# Mutating a nanobody against a YlxP-like protein

The target was the YlxP-like protein from Marinococcus.

Target sequence: MIGVVHVECMLYEASHLKQKRAVLQSVKTKLKQRNLSVAETDYQELWQRAALSIVNVHNEKAGAEKELQRAIHMIESYTEWEITSVHYEWL

Starting nanobody, numbered sequentially: QVQLQESGGGLVQPGGSLRLSCAASGDTSSISSYGWYRQAPGHQRELVAVKFRRGATLYTESVKGRFTISRDNARKMVYLQMNSLKPEDTAVYYCNANLVGRDSGDGEPEEYWGQGTQVTVSS

Backbone model:
Amino acid sequence: MIGVVHVECMLYEASHLKQKRAVLQSVKTKLKQRNLSVAETDYQELWQRAALSIVNVHNEKAGAEKELQRAIHMIESYTEWEITSVHYEWL
Amino acid sequence: QVQLQESGGGLVQPGGSLRLSCAASGDTSSISSYGWYRQAPGHQRELVAVKFRRGATLYTESVKGRFTISRDNARKMVYLQMNSLKPEDTAVYYCNANLVGRDSGDGEPEEYWGQGTQVTVSS
């Protein structure tokens, strides 16, 4: 089973792309440490918004769902941003 | 310790609505998300909806646009508003509370479950 979650965020206090990139790098590093594939998928030119896609492969749908929920929780734990959209995709 | 109690289940005709409630009690300060799951006879328990601490929500595809998860932090309540109910929605519905991280693991559970409330959609 291949599960994907698409997450969009708004960054409250970013005033430069450098500030946004610091948050994104931290999030991407932590996701990769948990063996989750992650990519920034939109808003690269905007400092106030981010879009991430996270992929997990698991032998059962319930296992992939659990890992993707952990990813969403971890992303949400960063107070620098607010999640504005979450969508699953199953492949 | 967290305790969860569901209510609001029942029998409803197709196209009808129900609102499920889940009362949380105990030490809820470490809960990272609340969710609703359901299990029909002969099926595995499946995710319905999750509401994360800071307001993000996640729905299984089959309920999008029909179901809405919400919470009232002051009253420690979690709700599932179910509209346009179909016979396929017939199941026992369980409230779930998730805690942050195995890495805090001093023997604490990662999640808590309610006992379930039956929802039956039939003509």

All structures and binding effects here were computed rather than measured, and they may be mistaken.

## CDR2 and its neighbors

The first mutant combined F52M, R54S and G55W in CDR2. Phe52 had rested on target Gln69, Ile72 and His73, Arg54 had hydrogen-bonded to the target backbone at Glu76, Tyr78 and Trp81, and the Gly55 backbone had bonded to Glu76. Computed binding went down sharply, and no reliable pose emerged. Losing an aromatic ring and the arginine together may have removed too much support.

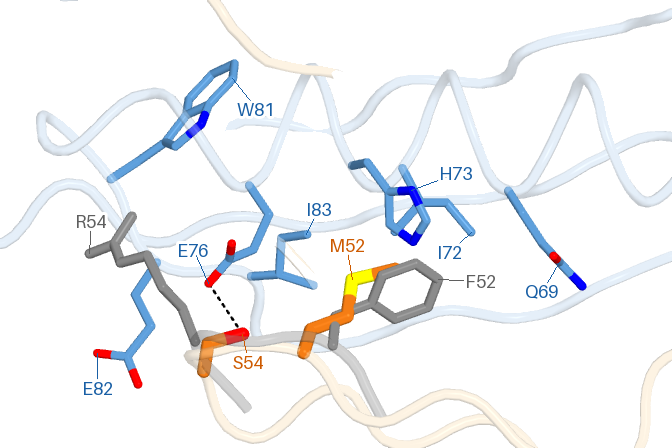
R54S and F52M near target Ile72, His73, Glu76 and Trp81, with old side chains gray, new ones orange and target residues blue. Each close-up shows one of several predicted models, with close polar atoms joined by dashes; the text follows the consensus of the predictions, so the two can differ.

R53L, A56V and L58Y came next, also on the starting design. The backbones of Arg53 and Ala56 had bonded to target Glu76, while Ala56 touched target Ile83 and Leu58 met target Tyr88. This mutant ranked far lower and could not be placed with confidence. Larger side chains may have crowded the target's strands.

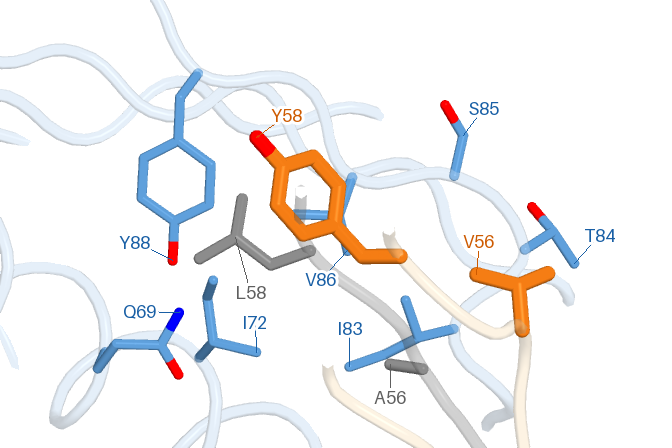
A56V and L58Y beside target Ile83, Val86 and Tyr88.

S32K, G55D and A56I replaced a CDR1 serine lying against target His73 and two small residues whose backbones bonded to target Glu76. The calculation disfavored the mutant. Its pose was uncertain, so crowding at these close approaches was only a possible explanation.

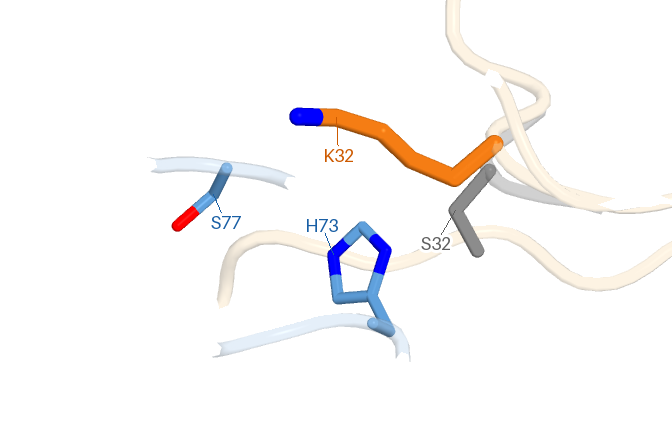
S32K near target His73 and Ser77, with the mutant laid onto the parent's pose.

V50N and F52Q put amides in place of Val50, which grazed target Gln69, and Phe52, which lay on the same target helix. The pair was predicted to weaken binding greatly. No convincing complex formed, perhaps because polar side chains covered target Ile72 poorly.

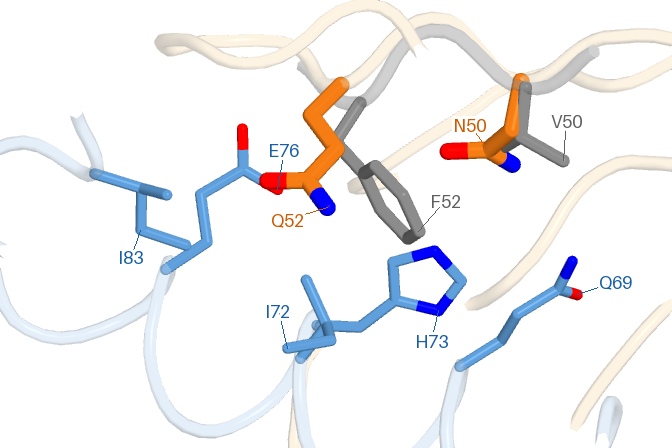
F52Q and V50N facing target Gln69, Ile72 and His73.

## CDR3 and the target helix

S32Y, N98Y and R102S extended the changes into CDR3. Ser32 had touched target His73, Asn98 had brushed target Lys66 and Gln69, and Arg102 had no lasting partner. The mutant was expected to be a weaker binder. The tyrosines may have been too bulky, but there was no dependable pose to check.

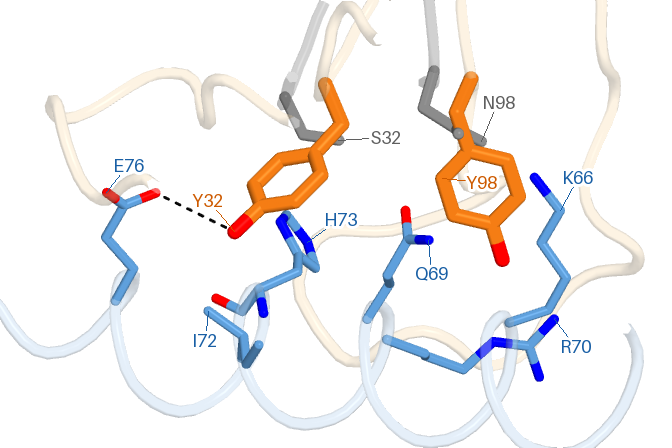
S32Y and N98Y near target Lys66, Gln69 and His73.

G107Y and P109L altered two CDR3 residues that had made no consistent contact with the target. Computed binding went up, and this mutant became the parent. Tyr107 lay against target His73, Met74 and Ser77 and hydrogen-bonded to that serine, while Leu109 leaned on target Arg70. In CDR1, a hydrogen bond from Ser33 to target His73 replaced the Ser32 contact. The two larger side chains probably helped by covering more of the helix, though their shares could not be separated.

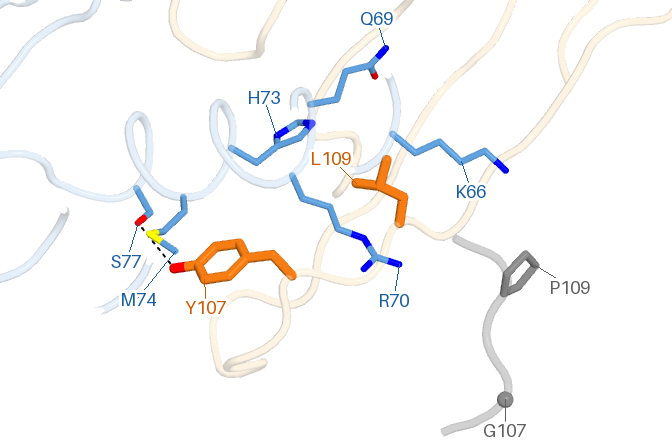
G107Y and P109L near target Arg70, His73, Met74 and Ser77, with the old binder laid onto the new pose.

## Where the target helix meets the strands

S33A, V50H and F52L were made on the new parent, where Ser33 bonded to target His73, Val50 skimmed target Gln69, and Phe52 covered target Ile72 and His73. The mutant was strongly disfavored and had no trustworthy pose. Removing both a hydroxyl and a ring from around His73 was one plausible cause.

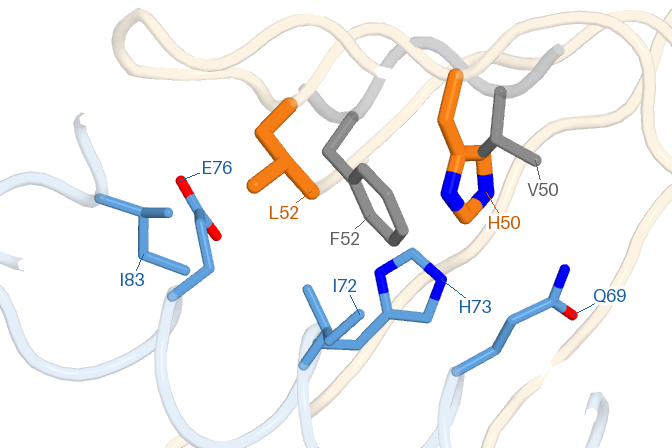
F52L and V50H beside target Gln69, Ile72 and His73.

L58M and G105P changed a leucine resting on target Val86, His87 and Tyr88 and a glycine in faint contact with target Arg34. The pair ranked lower. Met58 reached target Gln69 while keeping Val86 and Tyr88, and Pro105 had no stable partner. Despite new polar contacts elsewhere, binder Tyr107 lost its packing against target His73 and Ser77, suggesting that proline had reshaped CDR3 unfavorably in this setting.

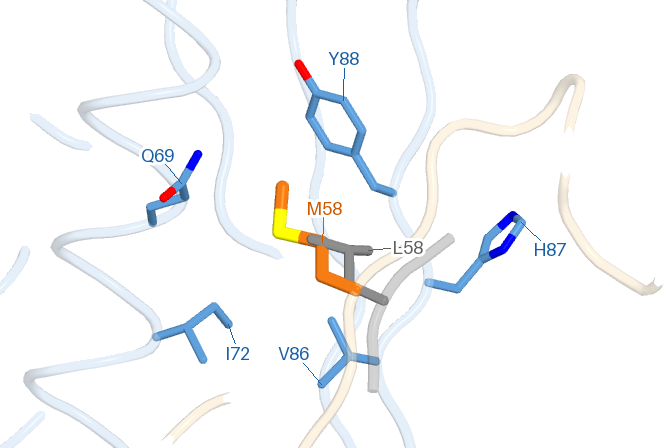
L58M among target Gln69, Val86, His87 and Tyr88.

In the next mutant, F52L, G55S and E111V replaced the ring on target Ile72 and His73, a glycine just touching target Glu76, and a glutamate paired with target Lys66. Computed binding fell steeply, and the pose moved. Leu52 met target Ile72, Glu76 and Ile83, Ser55 bonded to target Glu82, and Val111 found no partner. Binder Tyr37 and Arg54 lost hydrogen bonds to target Gln69 and Glu76, respectively, so the new contacts apparently came at the expense of better ones.

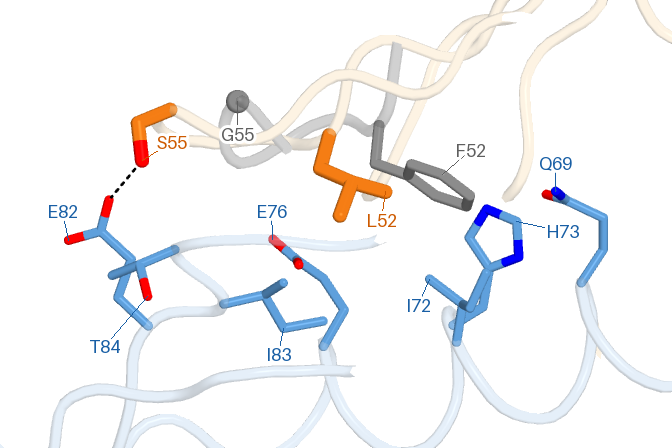
F52L and G55S near target Ile72, Glu76, Glu82 and Ile83.

R54G, T57E and E108D followed. Arg54 had held the target backbone at Glu76, Tyr78 and Trp81, Thr57 had grazed target Val86, and Glu108 had formed a salt bridge with target Arg70. The result was expected to be a much weaker binder. In a shifted pose, Glu57 and Asp108 kept their predecessors' contacts, but Gly54 retained only its backbone bond to Glu76. That pointed to the missing arginine, whose side chain is well suited to donating hydrogen bonds to carbonyls at a helix end.

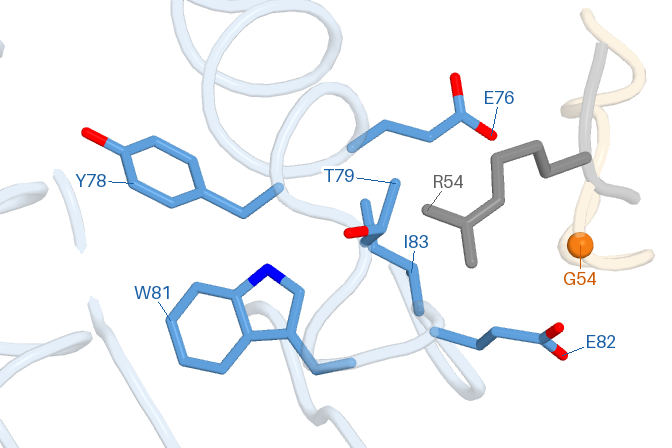
R54G beside target Glu76, Tyr78 and Trp81.

L58M was then paired with R102L, changing the leucine on target Val86, His87 and Tyr88 and an arginine with no regular contact. Computed binding was essentially unchanged, and the parent was kept. Met58 again spanned target Gln69, Val86 and Tyr88, binder Lys64 bonded to target His87, and Leu102 stayed unengaged. Methionine seemed a roughly even trade here.

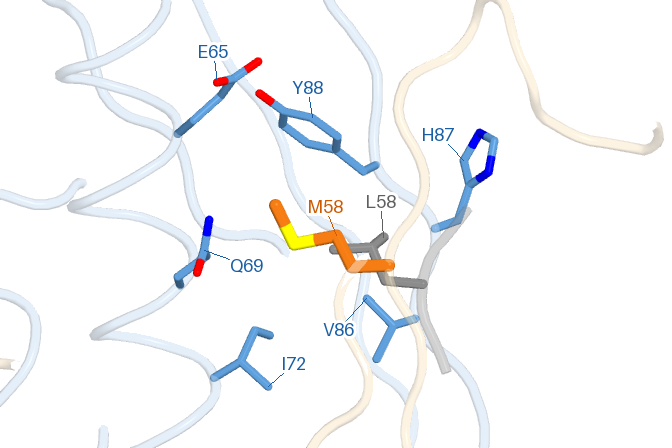
L58M with target Glu65, Gln69, Val86 and Tyr88.

T57E, L58M and N98D combined mutations at Thr57, lightly touching target Val86, at Leu58, on the same target strand, and at Asn98, lightly touching target Gln69. The calculation favored this mutant, and all three mutations were carried forward. Asp98 formed a salt bridge with target Lys66, taking over from binder Glu111. Met58 reached Gln69, Glu57 remained peripheral, and framework Tyr37 and Leu47 gained hydrogen bonds to target Lys66 and Glu65, respectively. The new charge pair was a likely contributor, although N98D was never tested alone.

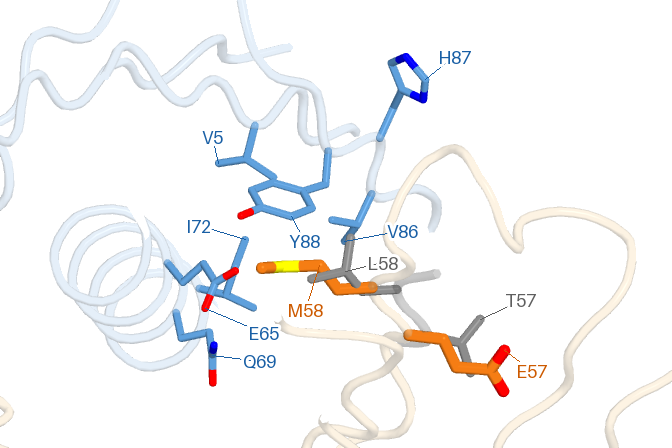
L58M and T57E near target Gln69, Val86, His87 and Tyr88.

## Around target Lys66, His73 and Arg34

D98E and D106E each lengthened an acidic side chain by one carbon. Asp98 had paired with target Lys66, and Asp106 had held target Arg34 through a salt bridge and a backbone hydrogen bond. The mutant ranked far below its parent. Glu98 bonded to target His73 instead, Glu106 lost contact, and binder Glu108 let go of target Arg70. Keeping the charge was evidently not enough, and reach probably mattered too.

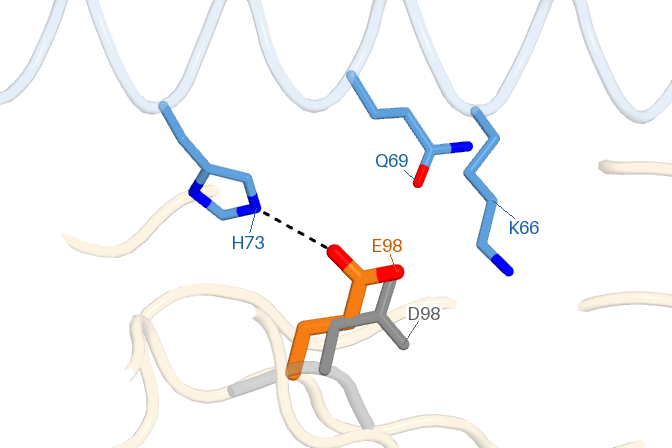
D98E among target Lys66, Gln69 and His73.

R102L, G105P and E108D changed two residues without steady partners and a glutamate bridging target Arg34 and Arg70. The mutant ranked about level with the parent and was not adopted. Pro105 and Asp108 made no lasting contact, and binder Tyr107 left target His73 and Ser77, while Leu102 settled against Ser77. That new packing may have offset the losses, but the contacts did not fully explain the tie.

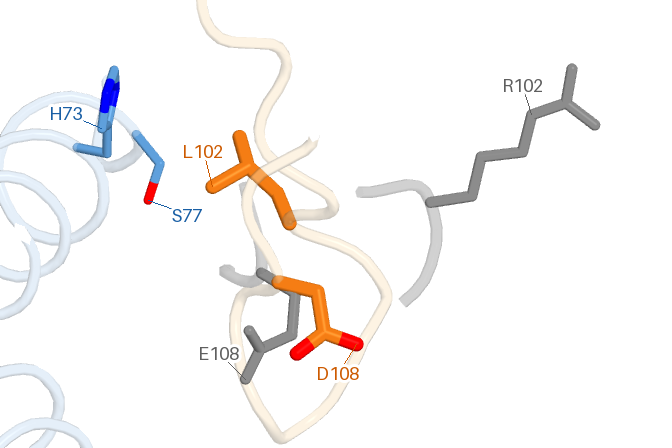
R102L and E108D with target His73 and Ser77, the old binder laid onto the new pose.

S33Y, R53N and E57D replaced the serine bonded to target His73 and two residues in marginal contact with target Glu76 and Val86. Together they were predicted to weaken binding severely, leaving the pose unresolved. Tyrosine may not have fitted the serine's space, though the other mutations could also have disturbed CDR2.

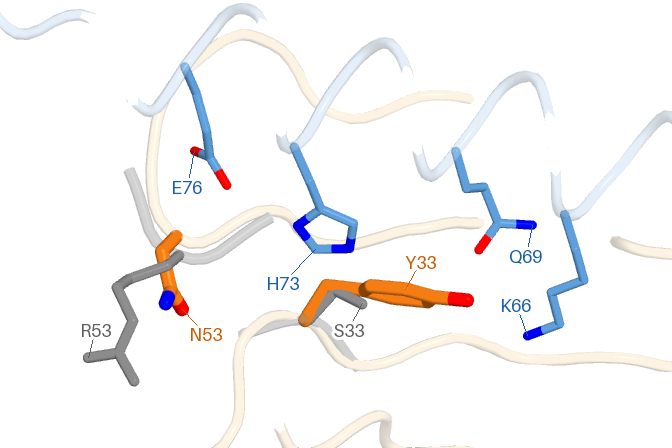
S33Y and R53N near target His73 and Glu76, with the mutant laid onto the parent's pose.

D98E, V100I and Y107F altered the aspartate paired with target Lys66, a valine on target His73, and the tyrosine on target His73, Met74 and Ser77. Computed binding dropped a long way. Glu98 kept the salt bridge this time and Ile100 still touched His73, but Phe107 lay against target Arg34 and Met74, with no hydroxyl to offer Ser77. The relocated ring may have contributed, as may the longer acid, since both mutants carrying Glu98 lost the bridge from binder Glu108 to target Arg70.

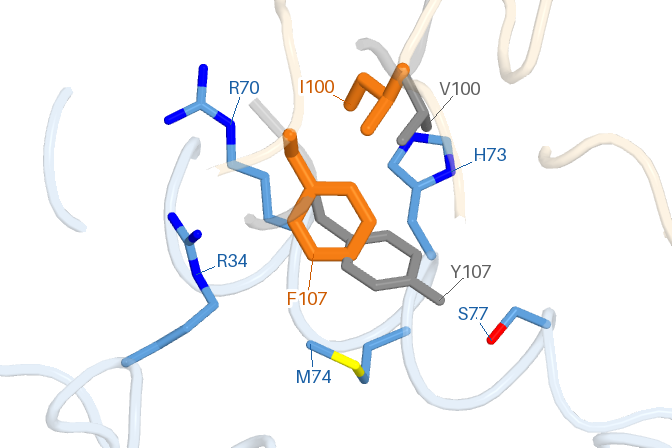
Y107F and V100I near target Arg34, His73, Met74 and Ser77.

M58L and Y107A reverted the methionine on target Gln69, Val86 and Tyr88 and shortened the tyrosine on the target helix. The calculation heavily disfavored the pair. Leu58 touched target His87 and Tyr88, Ala107 made no stable contact, and framework bonds to target Glu65 and Lys66 disappeared. Because leucine and methionine had seemed comparable earlier, the missing ring was the likelier cause.

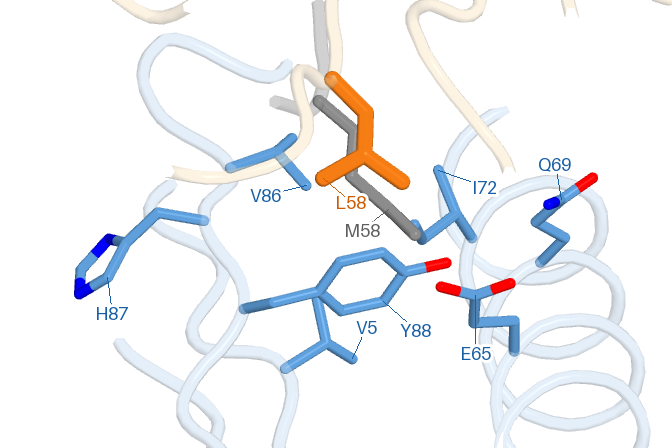
M58L beside target Gln69, Val86, His87 and Tyr88.

## The whole interface

The best design carried T57E, L58M, N98D, G107Y and P109L. It was expected to be a far stronger binder than the starting nanobody, and its interface was modelled with confidence.

Final sequence: QVQLQESGGGLVQPGGSLRLSCAASGDTSSISSYGWYRQAPGHQRELVAVKFRRGAEMYTESVKGRFTISRDNARKMVYLQMNSLKPEDTAVYYCNADLVGRDSGDYELEEYWGQGTQVTVSS

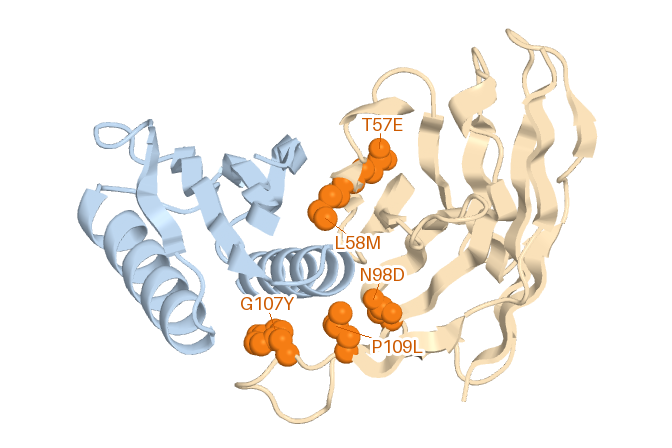
The final complex, with the target pale blue, the binder pale orange and the side chains that differ from the start as orange spheres.

The predictions favored a binder that covered the target helix with two aromatic rings: Phe52 on target Gln69, Ile72 and His73, and Tyr107 on target His73, Met74 and Ser77. Binder Ser33, Val100 and Leu109 added contacts along that helix, Arg54 bonded to the backbone at its end, and a small Ala56 and flexible Met58 met the neighboring strands. Short acidic side chains at binder positions 98 and 106 suited target Lys66 and Arg34.

The calculation disfavored mutants that replaced Phe52, Arg54 or Tyr107, lengthened those aspartates, or enlarged the small residues at binder positions 32, 33, 55 and 56. Binder positions 57, 102 and 108 appeared more tolerant. Since every mutant carried several mutations, each of these preferences remained an inference from combined effects.